Biochemist: The target is the small subunit of bacterial nitrite reductase [NAD(P)H].

Its sequence is: MNKGLMINLGPMNQVAVGHGFCFIVKESEIAVFRTRDGNLYAIENKCPHLQGPLADGIIGEGKVVCPLHGHKFDLESGEGSEDGECVKTFNVWEDHNNIMLEYS

The starting minibinder is: MKVKARVSIFRTDKDGDPFHLDEMEIEDITIEIDENDSKEEILEKVKEKVGKKNKGLSVSMEKEDGKMLILLSLEPPEN

Predicted starting complex, target first:
């Protein structure tokens, strides 16, 4: 019985600073973002509004903006700017220049 | 061919990072795209249609196969 699967997503350079990249993890789409201040964030990729790809969204002020209709989500908490909207977040960190994800 | 595009227009700081996201504007436009247009050519057409200089743009379009094409321009403001 697996609880909290640790996955090595590969080198940090897959995700450009200031951008996101969509990873497929056990059939889930997970957006991983790399901010200019050196932090990593991971959230589910599909925006709950109309399934816009958050990995392709602009990031700024600790938020990602869905490219379809501009719904915003806090990268740390997953909390959306619209009432009742949120996205699942995942623990993600750098280890030996690789992106490590806790998939649960 | 004519394609409907949703354009998000936002400010970028001197390093090209989006900021003041609560001031972002969204416009729906129609642009003509040739089958051979590059990403850069499509972005140029959008910039001319929207008429916003020194702004970041995020352009979303639905392709004929139902997939979304999303293009991003993070050019920093001049000076």
């Amino acid at each position: 019985m697996n609880k909290g699967l640790m996955i090595n997503l590969g080198p940090m350079n897959q995700v450009a600073v200031g951008h996101g990249f969509c990873f497929i993890v056990k059939e889930s789409e997970i957006a991983v973002f790399r901010t200019r201040d050196g932090n990593l964030y991971a959230i589910e990729n599909k925006c709950p509004h109309l399934q816009g790809p958050l990995a392709d969204g602009i990031i700024g002020e600790g938020k990602v903006v869905c490219p379809l209709h501009g719904h915003k989500f806090d990268l740390e908490s997953g909390e959306g700017s619209e009432d009742g909207e949120c996205v699942k977040t995942f623990n993600v960190w750098e280890d030996h220049n690789n992106i490590m994800l806790e998939y649960s | 061919m004519k394609v409907k595009a949703r354009v998000s227009i936002f400010r970028t700081d001197k390093d090209g990072d989006p900021f003041h996201l609560d001031e972002m504007e969204i416009e729906d436009i129609t642009i003509e795209i040739d089958e051979n247009d590059s990403k850069e050519e499509i972005l140029e057409k959008v910039k001319e249609k929207v008429g916003k200089k020194n702004k970041g743009l995020s352009v979303s379009m639905e392709k004929e196969d139902g997939k979304m094409l999303i293009l991003l321009s993070l050019e920093p403001p001049e000076n």

Structural biologist: The structures and the direction of each binding change are computed predictions, unconfirmed by measurement.

Biochemist: The binder's loop residue Asp17 forms a salt bridge with target Arg36. Is the Asp17 to Ser design predicted to bind more strongly?

Structural biologist: No, it appears comparable. Serine hydrogen-bonds to the same arginine, which may make up for the lost charge pairing. The starting design remains our reference, the best so far.

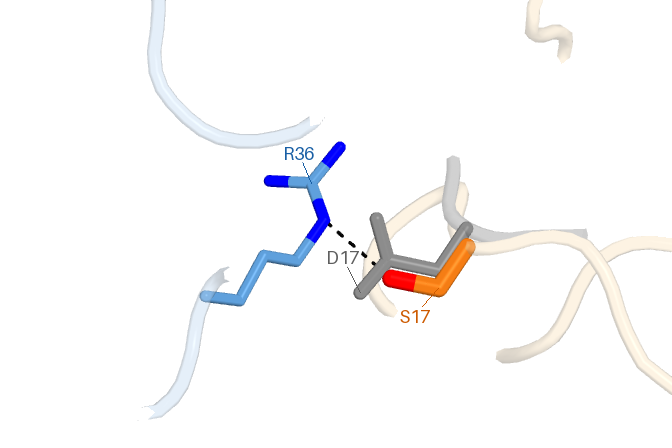
Asp17 to Ser beside target Arg36, with the old side chain gray, the new one orange and target residues blue. These views use one predicted model apiece and draw its polar contacts as dashes; the text counts only contacts that most of the models share.

Biochemist: Binder Leu72, on the fourth strand, rests against target Ile58. How is predicted binding affected by Leu72 to Lys?

Structural biologist: Positively, so this becomes the reference. Lysine keeps that contact and hydrogen-bonds to the backbone of target Asp56, though binder Asp15 loses a backbone hydrogen bond to target Arg36. Lysine's hydrocarbon stem probably stands in for leucine while its amine reaches a polar partner.

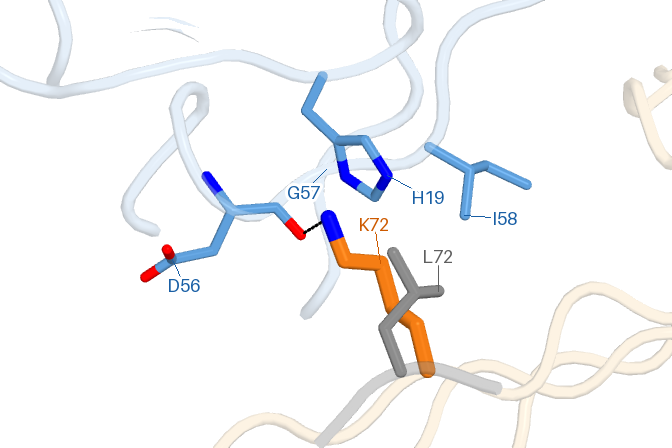
Leu72 to Lys, with target His19, Asp56, Gly57 and Ile58.

Biochemist: Back at the salt bridge to target Arg36, is the binder expected to attach better after Asp17 to Gln?

Structural biologist: No, about as before, so aspartate stays. Glutamine touches the arginine without pairing charges, suggesting the bridge is dispensable. Binder Met24 gains contact with target Ile58, while binder Pro18 and Leu21 lose target Ile59 and Val65, respectively.

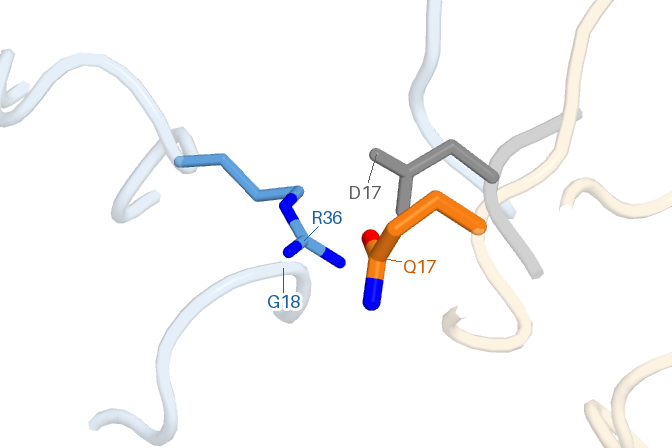
Asp17 to Gln, with target Gly18 and Arg36.

Biochemist: The binder's loop residue Leu21 nestles against target Gly60, Val65 and Lys72, and makes a backbone hydrogen bond to target Glu61. Is Leu21 to Ala predicted to strengthen binding?

Structural biologist: No, the design appears to bind far more weakly. It has no reliable placement on the target, so I can't describe new contacts. A methyl group is probably too small to fill leucine's space.

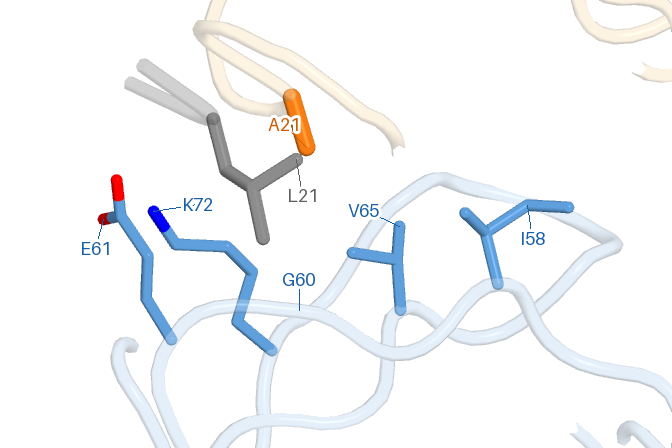
Leu21 to Ala, with target Ile58, Gly60, Glu61, Val65 and Lys72.

Biochemist: How does Leu21 to His, at that same patch, affect modelled binding?

Structural biologist: Very negatively, and the bound arrangement is uncertain. Histidine has bulk, but its flat, polar ring may be a poor substitute for a branched hydrocarbon.

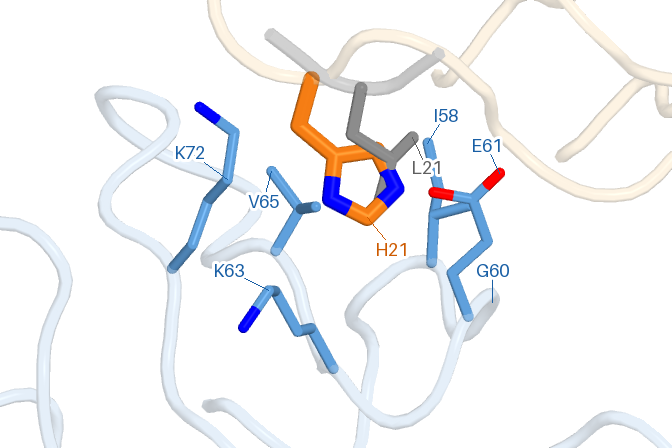
Leu21 to His, with target Gly60, Glu61, Lys63, Val65 and Lys72.

Biochemist: And after Leu21 to Ser, is the binder expected to attach better?

Structural biologist: No, far less well, again without a trustworthy bound structure. Serine is both small and polar. Together, these replacements suggest that the patch needs leucine's size and nonpolar character, and the reference keeps it.

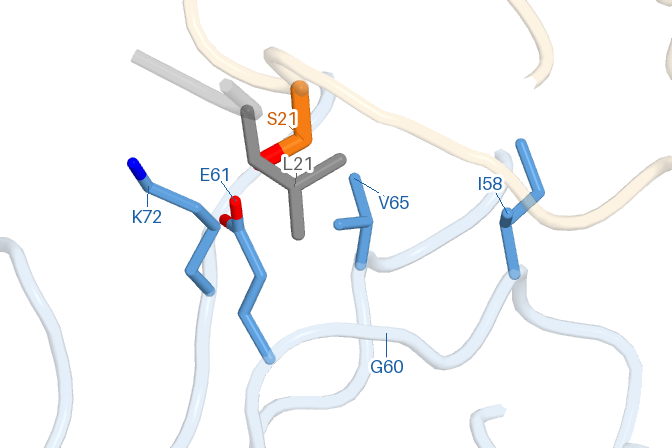
Leu21 to Ser, with target Ile58, Gly60, Glu61, Val65 and Lys72.

Biochemist: Binder Met24, also in a loop, lies against target Val65. Is the Met24 to Tyr design predicted to bind more strongly?

Structural biologist: No, it appears weaker, so methionine stays. Tyrosine only grazes target His69, Gly70 and Lys72. New contacts elsewhere include a salt bridge from binder Asp22 to target Lys72, but binder Arg6 and Lys72 lose their hydrogen bonds to target His69 and Asp56. The rigid ring may fit less easily than flexible methionine.

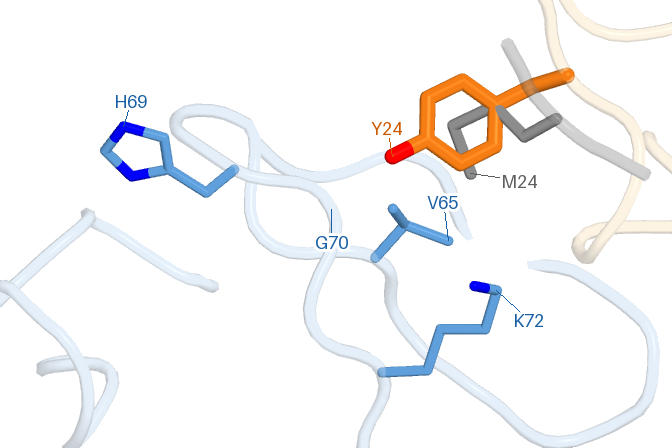
Met24 to Tyr, with target Val65, His69, Gly70 and Lys72.

Biochemist: The binder's loop residue Phe19 just brushes target Glu61. What does Phe19 to Ile do to predicted binding?

Structural biologist: It improves it, and Ile19 joins the reference. Isoleucine is just as marginal at the interface, although binder Asp15 now leans on target Arg36. The local contacts don't explain the gain; an effect on loop shape is possible.

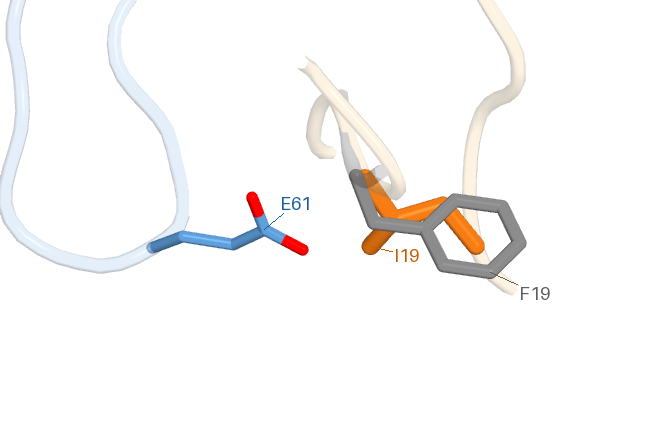
Phe19 to Ile, with target Glu61.

Biochemist: Binder Ser58, on the third strand, scarcely reaches target Ile58 and Pro67. Should we expect better attachment after Ser58 to Glu?

Structural biologist: No, the binder is predicted to attach less well. Glutamate contacts both residues more fully. However, binder Leu21 loses target Val65, and binder Lys72 trades its contact with target Ile58 for a hydrogen bond to the backbone of target Gly57. A longer, charged side chain may disturb this nonpolar patch.

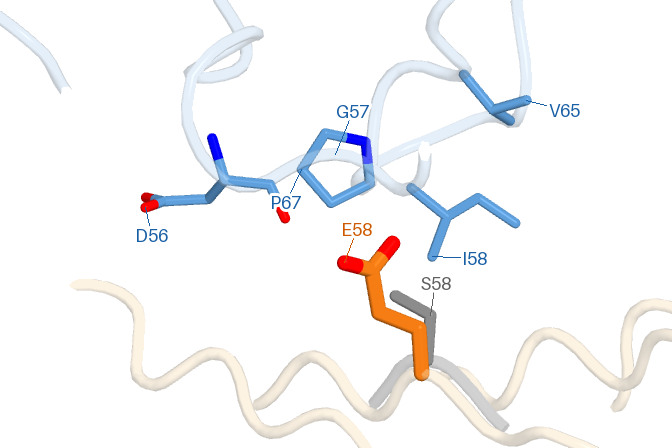
Ser58 to Glu, with target Asp56, Gly57, Ile58, Val65 and Pro67.

Biochemist: His20, in the binder's loop, makes a backbone hydrogen bond to target Glu61. Is His20 to Gly predicted to tighten binding?

Structural biologist: No, it appears comparable, and the reference keeps histidine. Glycine preserves the bond, which suggests this position contributes mainly through its backbone.

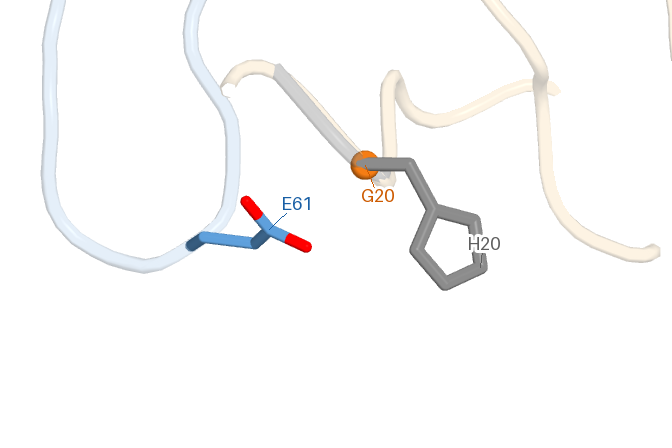
His20 to Gly, with target Glu61.

Biochemist: Returning to the serine near target Ile58 and Pro67, how is computed binding affected by Ser58 to Tyr?

Structural biologist: Negatively, by a wide margin. No dependable binding geometry emerges, so it is only an inference that the large ring lacks room.

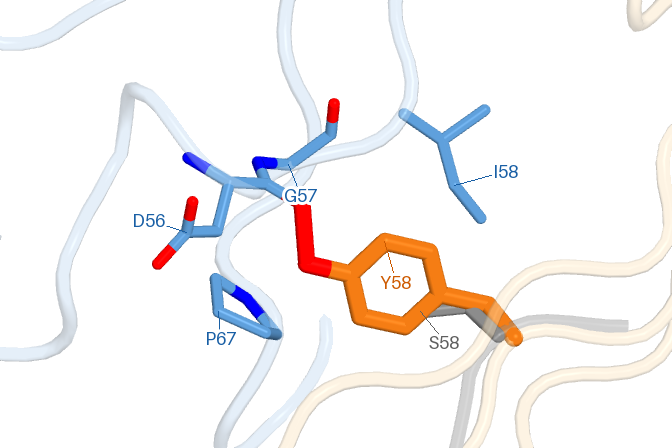
Ser58 to Tyr, with target Asp56, Gly57, Ile58 and Pro67.

Biochemist: Binder Lys72 lies along target Asp56 and Ile58, hydrogen-bonding to the aspartate's backbone. Is attachment expected to improve on reverting Lys72 to Leu?

Structural biologist: No, it looks far poorer, so lysine stays. Leucine only skims target His19, Asp56 and Ile58, and its side chain cannot donate a hydrogen bond. A new bond from binder Arg6 to the backbone of target Leu68 apparently fails to compensate.

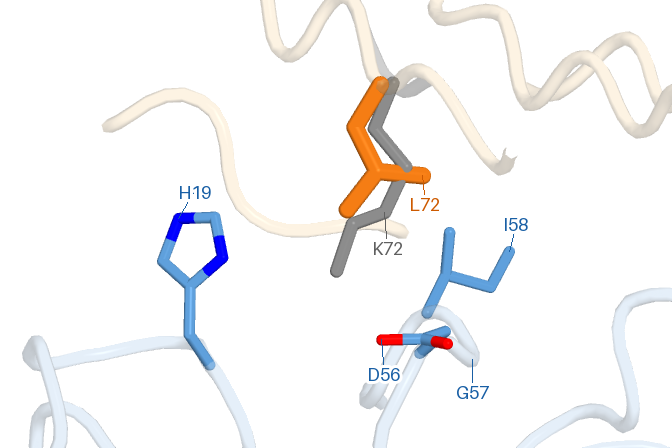
Lys72 to Leu, with target His19, Asp56, Gly57 and Ile58.

Biochemist: Binder Ile19 makes only glancing contact with target Glu61. Is the Ile19 to Tyr design predicted to bind more strongly?

Structural biologist: No, it appears to bind more weakly. The contacts are unchanged and offer no explanation. Isoleucine stays, having fared better than both aromatic residues, perhaps because it suits the loop.

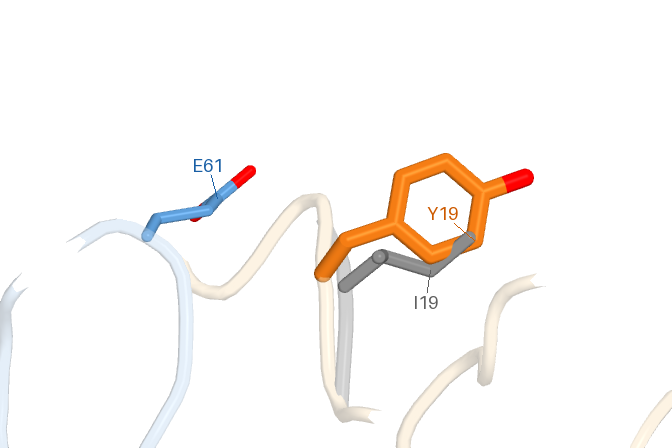
Ile19 to Tyr, with target Glu61.

Biochemist: Given binder Ser58's light contact with target Ile58 and Pro67, how does Ser58 to Val affect predicted binding?

Structural biologist: Negatively. Valine sits against both, and binder Arg6 gains packing against target His69, but binder Lys72 loses contact with target Ile58. Even modest nonpolar bulk may crowd a useful neighbor.

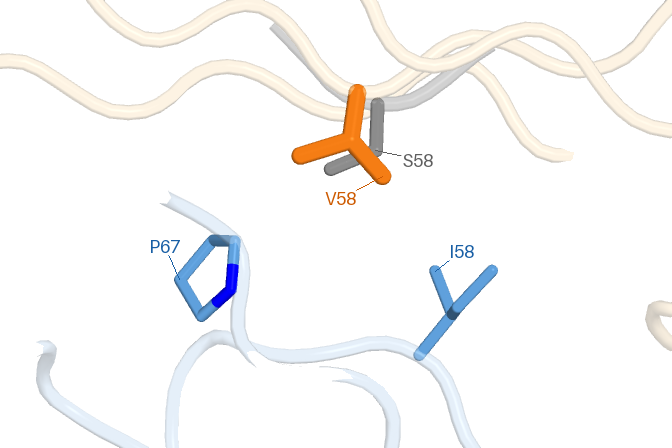
Ser58 to Val, with target Ile58 and Pro67.

Biochemist: Binder Ile26, on the second strand, hardly meets target His69. After Ile26 to Arg, is the binder expected to attach better?

Structural biologist: Yes, it is, and this becomes the reference. Arginine hydrogen-bonds to the backbones of target Leu68 and His69 and lies against target His69 and Gly70. Binder Arg6 also settles against target Leu68 and His69. Arginine's reach and hydrogen-bond donors probably suit this loop's carbonyls.

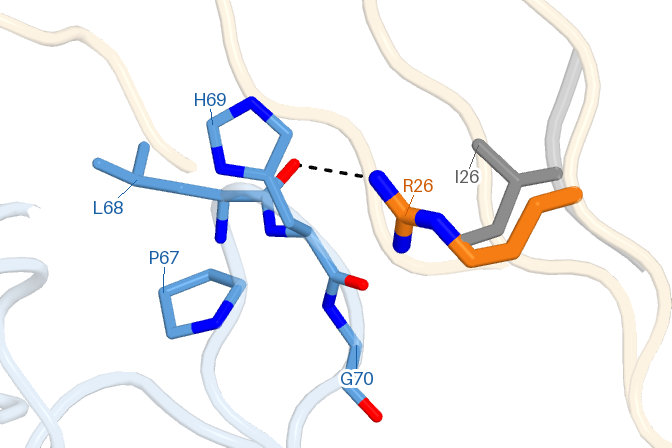
Ile26 to Arg, with target Pro67, Leu68, His69 and Gly70.

Biochemist: Binder Ser58 still only brushes target Ile58 and Pro67. Is Ser58 to Asp predicted to strengthen binding?

Structural biologist: No, binding appears much weaker. Aspartate contacts target Ile58, while binder Asp15 and Leu21 lose target Arg36 and Lys72, respectively. Every replacement tried is larger than serine, so crowding is plausible, and charge beside a nonpolar surface may add a penalty. Serine stays.

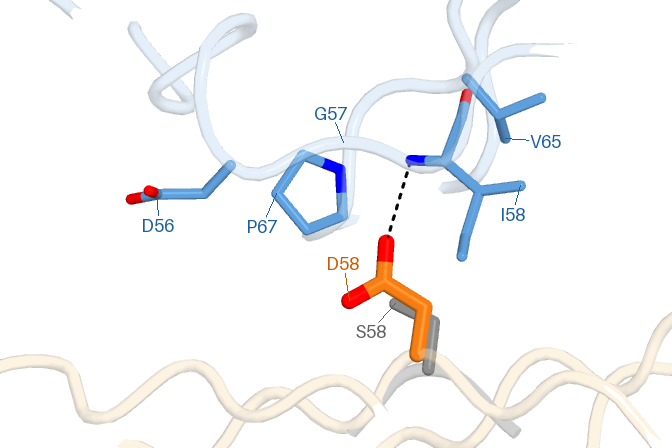
Ser58 to Asp, with target Asp56, Gly57, Ile58, Val65 and Pro67.

Biochemist: Binder Ser8, on the first strand, has no consistent contact with the target. How is modelled binding affected by Ser8 to Ile?

Structural biologist: Positively, and the mutation joins the reference. Isoleucine rests on target Pro67. Covering that nonpolar ring seems to outweigh binder Arg26 losing its hydrogen bond to target Leu68 and its contact with target Gly70.

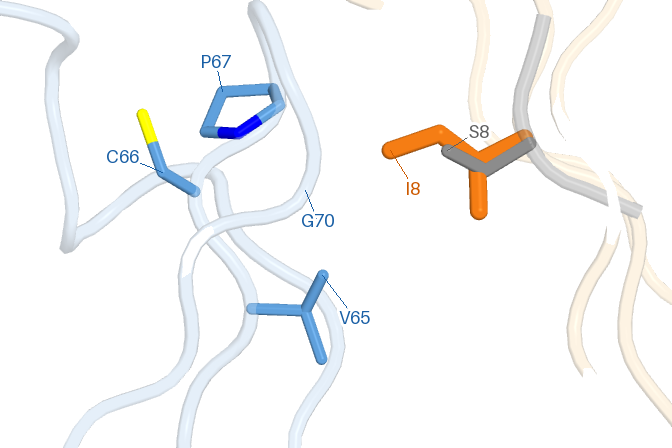
Ser8 to Ile, with target Val65, Cys66, Pro67 and Gly70.

Biochemist: With that isoleucine against target Pro67, would Ile8 to Gln give better predicted attachment?

Structural biologist: No, poorer, so isoleucine stays. Glutamine still touches the proline and hydrogen-bonds to the backbones of target Cys66 and Pro67, while binder Arg6 loses its packing against target His69. The new bonds may not repay the cost of stripping water from the amide.

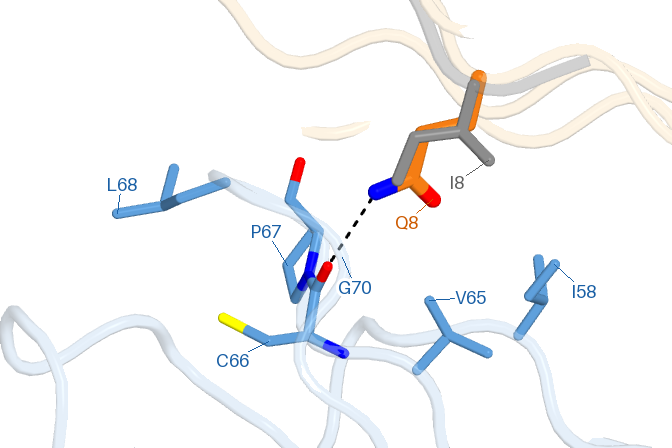
Ile8 to Gln, with target Val65, Cys66, Pro67 and Leu68.

Biochemist: Which design comes out best overall?

Structural biologist: The one combining Ser8 to Ile, Phe19 to Ile, Ile26 to Arg and Leu72 to Lys. It is predicted to bind far better than the start, with a confidently modelled interface.

Its sequence is: MKVKARVIIFRTDKDGDPIHLDEMEREDITIEIDENDSKEEILEKVKEKVGKKNKGLSVSMEKEDGKMLILKSLEPPEN

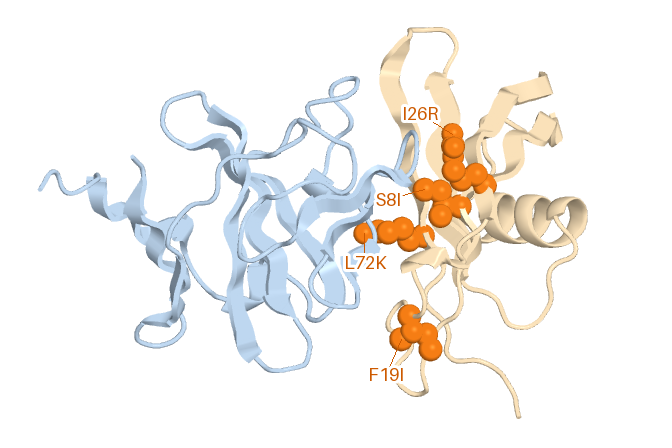
The final complex, with the target pale blue, the binder pale orange and side chains that differ from the start as orange spheres.

Biochemist: So what does this target want from a binder?

Structural biologist: The predictions favor nonpolar packing: binder Leu21 against target Gly60 and Lys72, binder Met24 against target Val65, and binder Ile8 against target Pro67. Binder Phe10 and Pro18 also cover target Ile58, and binder Ser60 and Ile70 meet target Pro67, though no mutation tests those four.

They also favor long, positively charged side chains, with binder Lys72 reaching the backbone of target Asp56 and binder Arg26 lying against target His69. Elsewhere on the binder, they prefer small serine at 58 and isoleucine over aromatics at 19, while 17 and 20 tolerate the changes tried.

They argue against small or polar residues at binder position 21, tyrosine at 24, added bulk or negative charge at 58, leucine at 72 and glutamine in place of Ile8.